Biochemist: The target is a bacterial family 12 glycosyl hydrolase: MWNWQEGGPETLYACAYDNWYVESTQPDTTSVKTYPNVHFDINDLNGEPLSSYETITSTFAGAGPQVGIYNVAYDVWFNGVGWGGGTTELMIWLENFNQWPLGELEDTATFGGVTYDAFYYNDGDANVVTLVAQSTQYSGTLNLKEMFDWAIDTKGWIPENPTVNQIGYGVEICSTEDTMQTFTFTDFSVTMN

The starting binder is a nanobody, numbered sequentially along its chain: QVQLVESGGGLVQAGDSLRLACAASGITFTKVAMGWFRQAPGKEREYIARINSKGRFPYYADSVKGRYTISRDNAKNTAYLQMNSLKPEDTANYYCAAHDISRRGGKPDDFDYWGQGTQVTVSS

Folding the sequences together gives this model.
């Protein structure tokens, strides 16, 4: 689990990677303070060609407190981890509370019966795709490969033939309005075939 | 020295149309999304429309949807709000605003730059 080191107090209570919660107190400002998450590291973050997998599916369950500014989201990395050097970050915001993604709305797409607003940002250093569910999804199963292939083949936002390096799930917290708030996570799995 | 200057406000009759313009200077216009807000006396400011930096994917509040159209002309560094079928309840001070697309915002209506406003009054 990662804390951005810029935020206020935060404590992770983990029984397992698929059963944990976070108590967090963050000032009422708009910058991202922390991203407590669980993640599946692929080949020790060196990645594997995405083309090596016919299917990638993931189960999730998580919810925020309906206070402040946050997103409950997947954070997926291609061609490395971290901005720069030709990497790509793909986020999937399954619950969005008062937050606006980086970049601009450029498309919409439907996956598994859920419609997402698709935001894209590139400044030569960061390359970021954000899919924001139009309706909150507190639990479910995602066909991740389908979403990745759309971003590659249909949009060209992810370079062709990427490695997939990390698949994370958690909450990006900007604000809890200076109060202690709890974020609860009760399912996470990744199946790659 | 970013400046957003609204124009085109005035007094009109119910059912009339009016077009507001927002001229931008001191800013890279193609790097901002543009929005319109309004505030009636004694009321909170209302977020009513937004358009992305390329002039696509407009947003409209339910109160104006179908009657208002946001657009922009990037060659003229100007955004527009076409207001049709005006009603007395549309009476307000109208503000344009700009959002820097390289900044991850908190709320959808959290804009970086603001105009001074132009008054629209709709009489019955």
């Amino acid at each position: 689990m990662w804390n951005w080191q810029e935020g206020g107090p935060e404590t992770l209570y983990a029984c397992a990677y698929d059963n944990w919660y976070v108590e967090s107190t963050q000032p009422d400002t708009t910058s991202v303070k922390t991203y407590p998450n669980v993640h599946f590291d692929i080949n020790d973050l060196n990645g594997e060609p995405l083309s090596s997998y016919e299917t990638i599916t993931s189960t999730f369950a998580g919810a925020g407190p309906q206070v402040g500014i946050y997103n409950v989201a997947y954070d997926v990395w291609f061609n490395g981890v971290g901005w720069g050097g030709g990497t790509t970050e793909l986020m999937i915001w399954l619950e969005n509370f008062n937050q606006w993604p980086l970049g601009e709305l450029e498309d919409t797409a439907t996956f598994g019966g859920v419609t997402y607003d698709a935001f894209y940002y590139n400044d030569g250093d960061a390359n970021v795709v954000t899919l924001v569910a139009q309706s909150t999804q507190y639990s479910g199963t995602l066909n991740l490969k389908e979403m990745f292939d759309w971003a590659i083949d249909t949009k060209g936002w992810i370079p062709e033939n990427p490695t997939v390096n990390q698949i994370g799930y958690g909450v990006e917290i900007c604000s809890t309005e200076d109060t202690m708030q709890t974020f609860t996570f009760t399912d996470f799995s990744v199946t790659m075939n | 020295q970013v400046q957003l200057v609204e124009s085109g406000g005035g007094l009109v009759q119910a059912g009339d149309s009016l077009r507001l313009a927002c001229a931008a200077s001191g800013i890279t216009f193609t790097k901002v999304a543009m929005g319109w807000f309004r505030q009636a006396p004694g009321k909170e400011r209302e977020y009513i429309a937004r358009i992305n930096s390329k002039g696509r994917f407009p947003y409209y509040a339910d109160s104006v949807k179908g009657r208002y159209t946001i657009s922009r002309d990037n060659a003229k560094n100007t955004a527009y709000l076409q207001m049709n079928s005006l009603k007395p309840e549309d009476t307000a001070n109208y503000y344009c605003a700009a959002h820097d697309i390289s900044r991850r915002g908190g709320k959808p209506d959290d804009f970086d730059y603001w105009g001074q406003g132009t008054q629209v009054t709709v009489s019955s």

Where do they meet?

Structural biologist: Mainly along target residues Asn98 to Asp107, where a loop bearing Trp100 runs into a strand with Leu105 between acidic Glu104 and Glu106. The binder's CDR3 follows the loop, and CDR2 meets the strand. All structures and binding effects here are computed predictions, not measurements.

Biochemist: What do R50H, S53R, K54S and G106F do in the first round?

Structural biologist: Their predicted effect is negative, so the start remains the current lead. The variant cannot be placed reliably. The original residues touch target Trp100 and Gln99, hydrogen-bond to Glu104 and form a salt bridge with Glu106, but no single swap can be blamed.

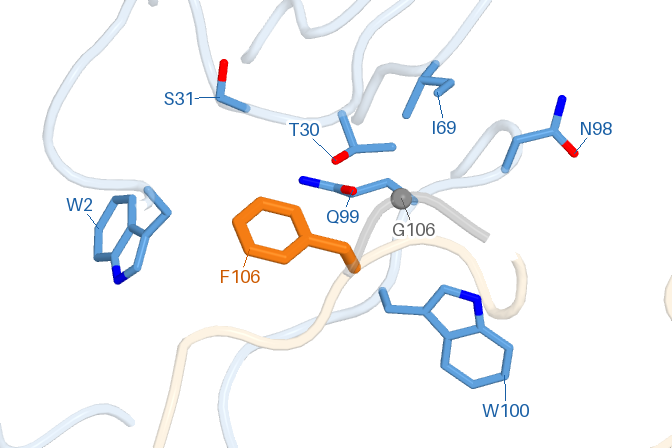
G106F is shown with the old residue gray, the new orange, and target residues, including Asn98, Gln99 and Trp100, blue. The close-ups each come from a single predicted structure, whose polar contacts are dashed; the text goes by what most predictions agree on, which may be fewer bonds.

Biochemist: What about R50Y?

Structural biologist: The predicted effect is about neutral, and the swap is not kept. Tyrosine rests against target Trp100 as arginine does, suggesting either flat group can cover that ring.

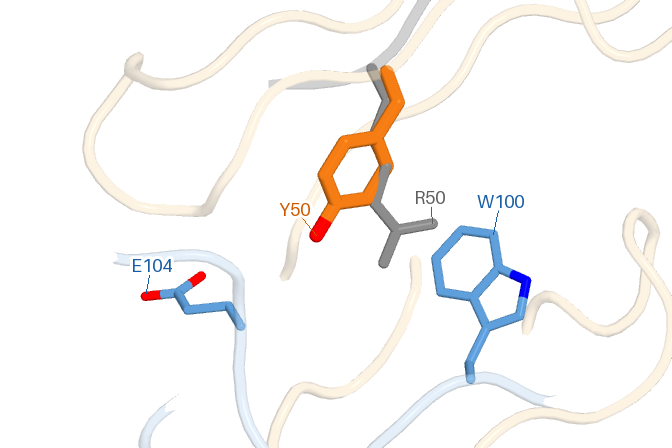
R50Y is shown beside target Trp100 and Glu104.

Biochemist: And N52Y, S53Y, F57R and I101V together?

Structural biologist: They are predicted to stabilize the complex, and all four enter the current lead. Binder Tyr52 gives up a hydrogen bond to the target's Leu105 backbone but lies against Glu104, Leu105 and Phe119. Binder Arg57 trades phenylalanine's contacts with target residues 105 to 107 for Gln134 and a salt bridge to Asp117. Binder Tyr53 and Val101 retain backbone hydrogen bonds to target Glu104 and Gly103, respectively. Aromatic packing and charge pairing plausibly help, though no swap is isolated.

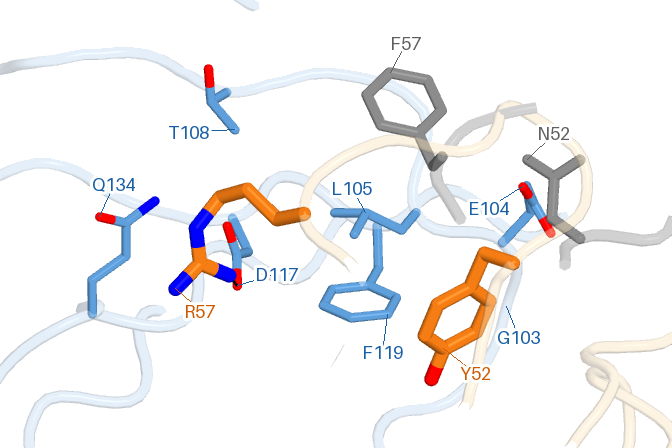
N52Y and F57R are shown with target Glu104, Leu105, Asp117 and Phe119.

Biochemist: What does Y52E do?

Structural biologist: It is predicted to destabilize the complex greatly. No dependable binding geometry emerges. The swap removes the ring covering target Leu105 and Phe119, and probably puts a negative charge near Glu104.

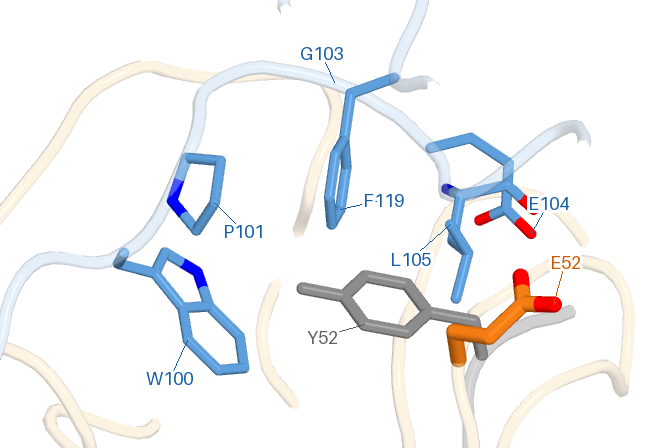
Y52E is overlaid on the earlier pose near target Glu104, Leu105 and Phe119.

Biochemist: How about G106H in CDR3?

Structural biologist: The predicted effect is strongly negative. Binder Gly106 shares a backbone hydrogen bond with target Trp100, whereas the variant's placement is uncertain. Such a close approach may leave little room for a side chain.

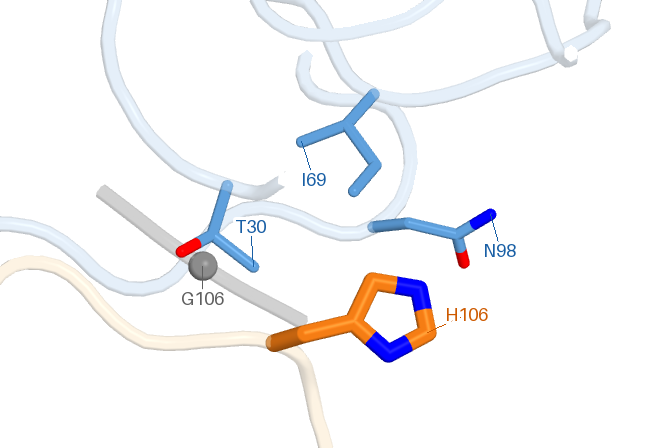
G106H is shown with target Thr30, Ile69 and Asn98.

Biochemist: And Y52F?

Structural biologist: A large destabilization is predicted, with no trustworthy pose. Phenylalanine retains the ring that meets target Glu104, Leu105 and Phe119, so tyrosine's hydroxyl seems important, although those contacts do not explain why.

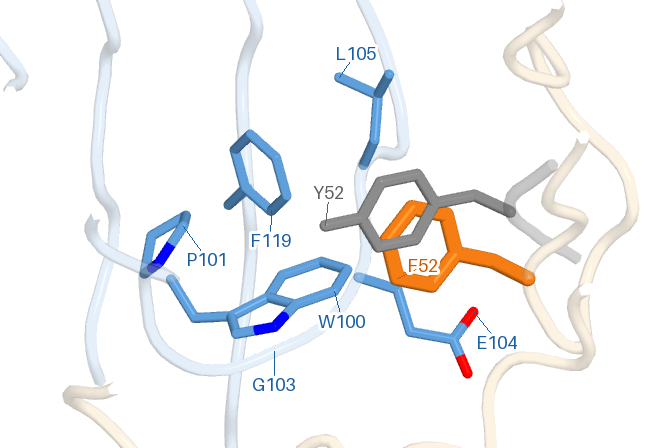
Y52F is shown among target Trp100, Glu104, Leu105 and Phe119.

Biochemist: What happens with Y52W, R57N, G106F and P108N?

Structural biologist: This round has a strongly negative predicted effect, and the binding mode is unresolved. It removes the charge paired with target Asp117 and the proline against target Asn98, while enlarging binder positions 52 and 106. Any of these could contribute.

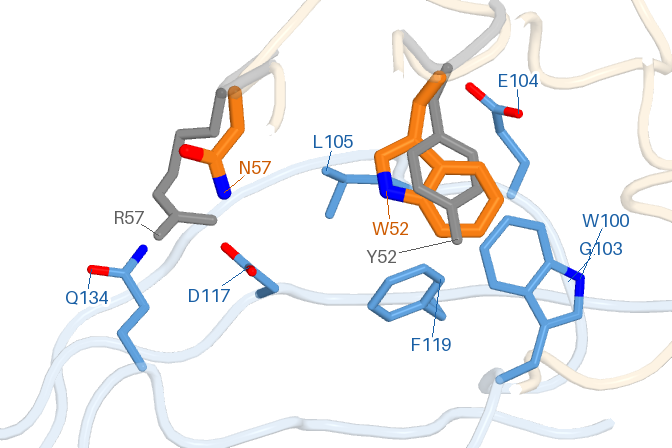
Y52W and R57N are overlaid on the earlier pose near target Leu105, Asp117 and Phe119.

Biochemist: What about D100I?

Structural biologist: It is predicted to destabilize the complex. Neither residue touches the target consistently, and binder Gly105 even gains a backbone hydrogen bond with target Trp100, so the contacts leave this unexplained.

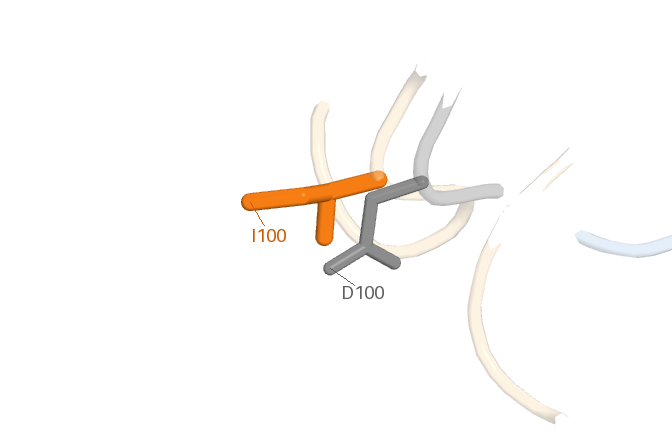
D100I is shown with no target residue close enough to draw.

Biochemist: And R56I?

Structural biologist: The predicted effect is strongly positive, and the swap joins the current lead. Binder Arg56 touches target Glu106, while Ile56 also reaches target Leu105. A branched hydrocarbon probably suits that leucine better than a long, charged chain. Binder Gly105 also regains its backbone bond with target Trp100.

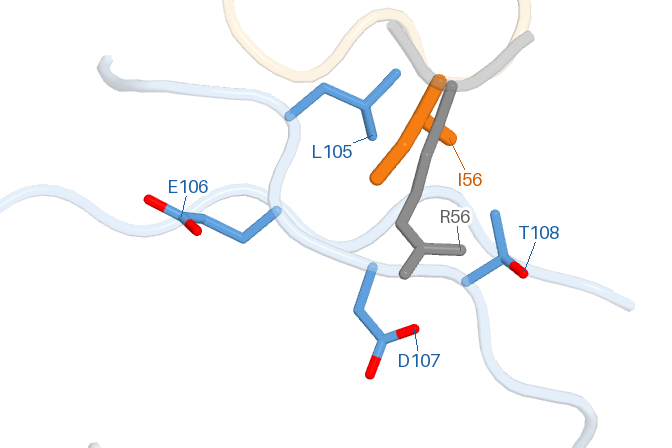
R56I is shown along target Leu105, Glu106, Asp107 and Thr108.

Biochemist: How do Y52H, I56T, G105L and K107L fare?

Structural biologist: They are predicted to destabilize the complex severely, leaving no clear pose. In the current lead, binder Tyr52 and Gly105 hydrogen-bond to target Trp100, binder Ile56 covers target Leu105, and binder Lys107 forms a salt bridge with target Asp28. All are altered together, so their shares cannot be separated.

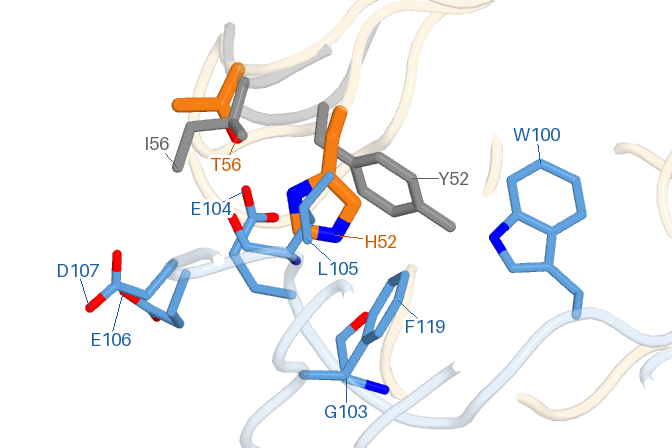
Y52H and I56T are overlaid on the earlier pose near target Trp100, Leu105 and Glu106.

Biochemist: What about Y52N, I56R, K107A and P108K?

Structural biologist: The predicted effect is strongly negative, and the binder shifts. Its Asn52 and Ala107 only graze the target, its Arg56 and Lys108 find no steady partner, and the salt bridge to target Asp28 disappears. New bridges from binder Lys31 and Arg50 to target Asp123 and Glu104, respectively, apparently cannot compensate.

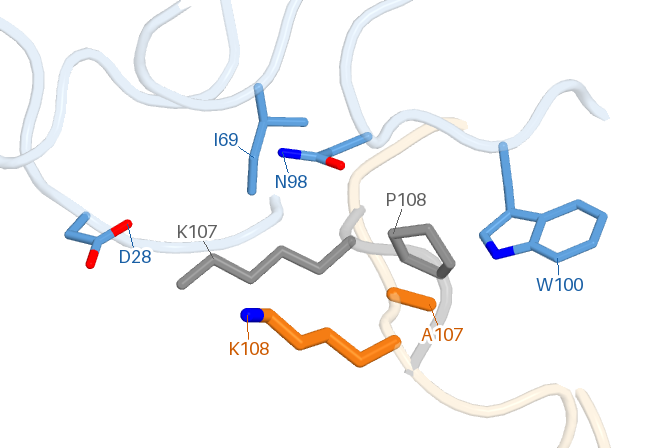
K107A and P108K are shown with target Asp28, Ile69, Asn98 and Trp100.

Biochemist: And S102L?

Structural biologist: It is predicted to destabilize the complex greatly. Leucine touches target Tyr121 as serine does, but binder Arg57 and Asp110 lose packing against target Asp117 and Thr30, respectively. The extra bulk may disturb how the binder sits.

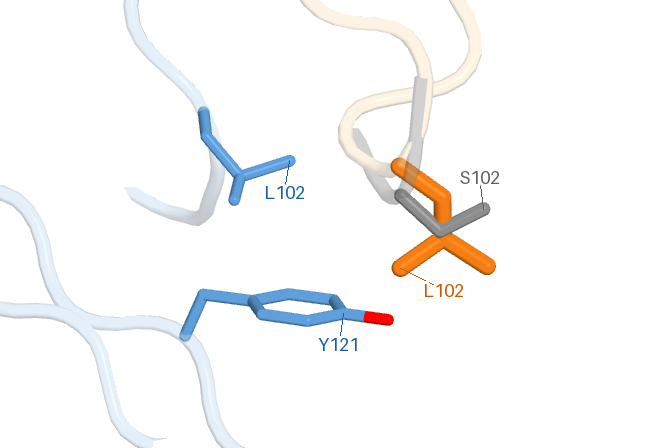
S102L is shown beside target Leu102 and Tyr121.

Biochemist: What do K54R, R104K, D110E and F111I do?

Structural biologist: Their predicted effect is strongly negative, with no reliable placement. Binder Lys54 and Arg104 normally pair with target Glu106 and Glu172, while binder Asp110 and Phe111 meet target Thr30 and Trp100. Every charge is preserved, suggesting that length or shape matters somewhere in this set.

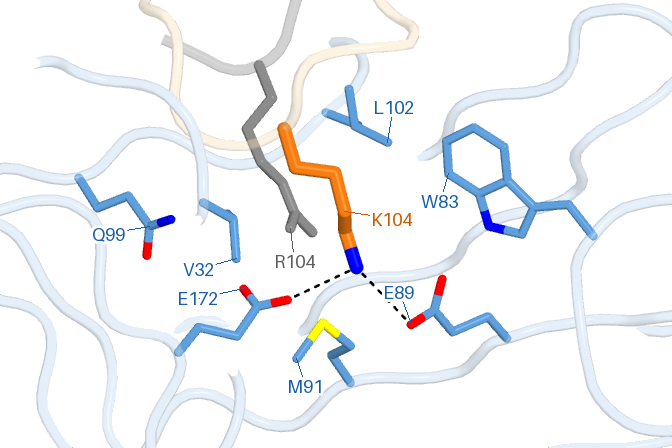
R104K is shown with target Val32, Leu102 and Glu172.

Biochemist: How about R50S, Y52E, R103Y and G106K?

Structural biologist: Severe destabilization is predicted, and the pose is uncertain. Binder Arg103 and Gly106 only brush the target in the current lead, but its Arg50 and Tyr52 both lie against target Trp100. Y52E is unfavorable alone in an earlier round, though the other swaps may contribute.

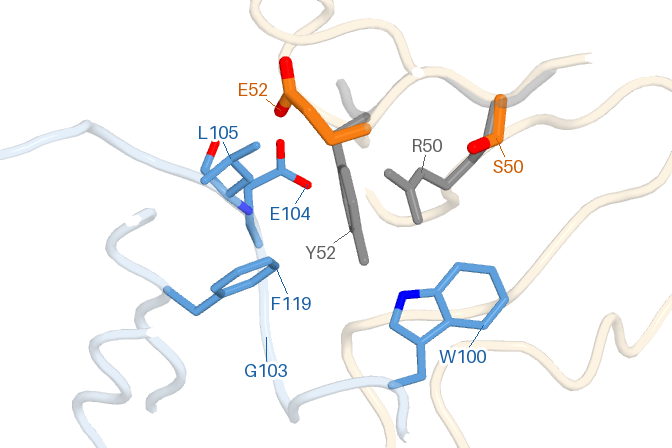
Y52E and R50S are overlaid on the earlier pose near target Trp100, Glu104 and Phe119.

Biochemist: And F111V?

Structural biologist: This swap has a large negative predicted effect. Valine loses phenylalanine's contact with target Trp100, probably because it is too short. Binder Gly106 and Pro108 pick up contacts with that tryptophan, but packing against target Asp117 and Thr30 is lost.

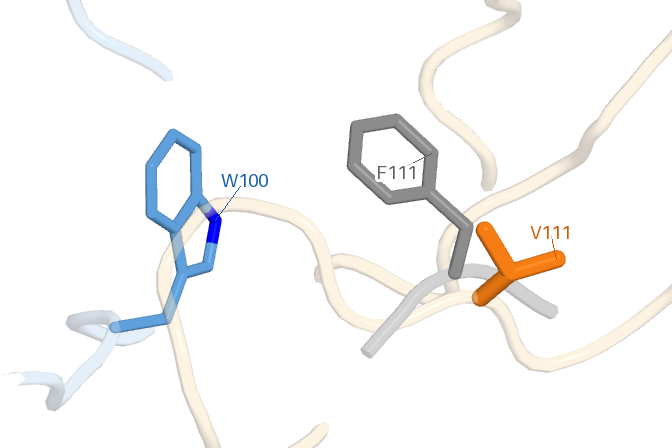
F111V is shown beside target Trp100.

Biochemist: Which design comes out best overall?

Structural biologist: The one carrying N52Y, S53Y, R56I, F57R and I101V, predicted to form a far more stable complex than the start: QVQLVESGGGLVQAGDSLRLACAASGITFTKVAMGWFRQAPGKEREYIARIYYKGIRPYYADSVKGRYTISRDNAKNTAYLQMNSLKPEDTANYYCAAHDVSRRGGKPDDFDYWGQGTQVTVSS

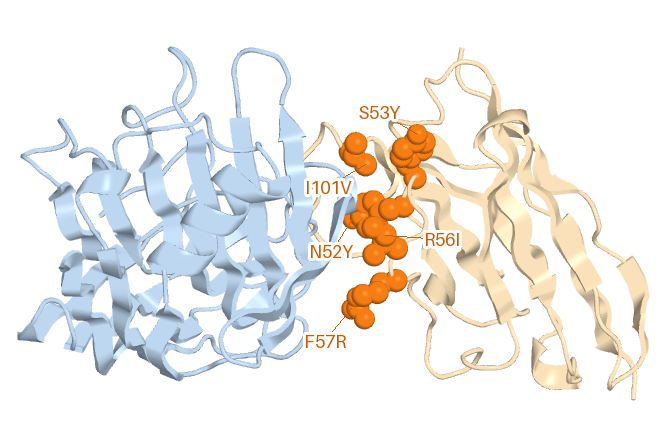
The final complex is shown with the target pale blue, the binder pale orange and the changed side chains as orange spheres.

Biochemist: So what does this target want from a binder?

Structural biologist: In CDR2, the predictions favor tyrosine at 52, hydrogen-bonding to target Trp100 and covering Leu105 and Phe119, and isoleucine at 56 beside that same leucine. Binder position 50 accepts arginine or tyrosine, at least in the starting design. In CDR3, they favor aromatic Phe111, small Ser102 and glycine at 106, where the backbones run close together. Around this core, the modelled interface pairs binder Lys54, Arg57, Arg104 and Lys107 with target carboxylates, though none is tested alone. The predictions argue against replacing binder Tyr52, even with phenylalanine, adding bulk at 102 or 106, shrinking 111, or exchanging Asp100 for isoleucine.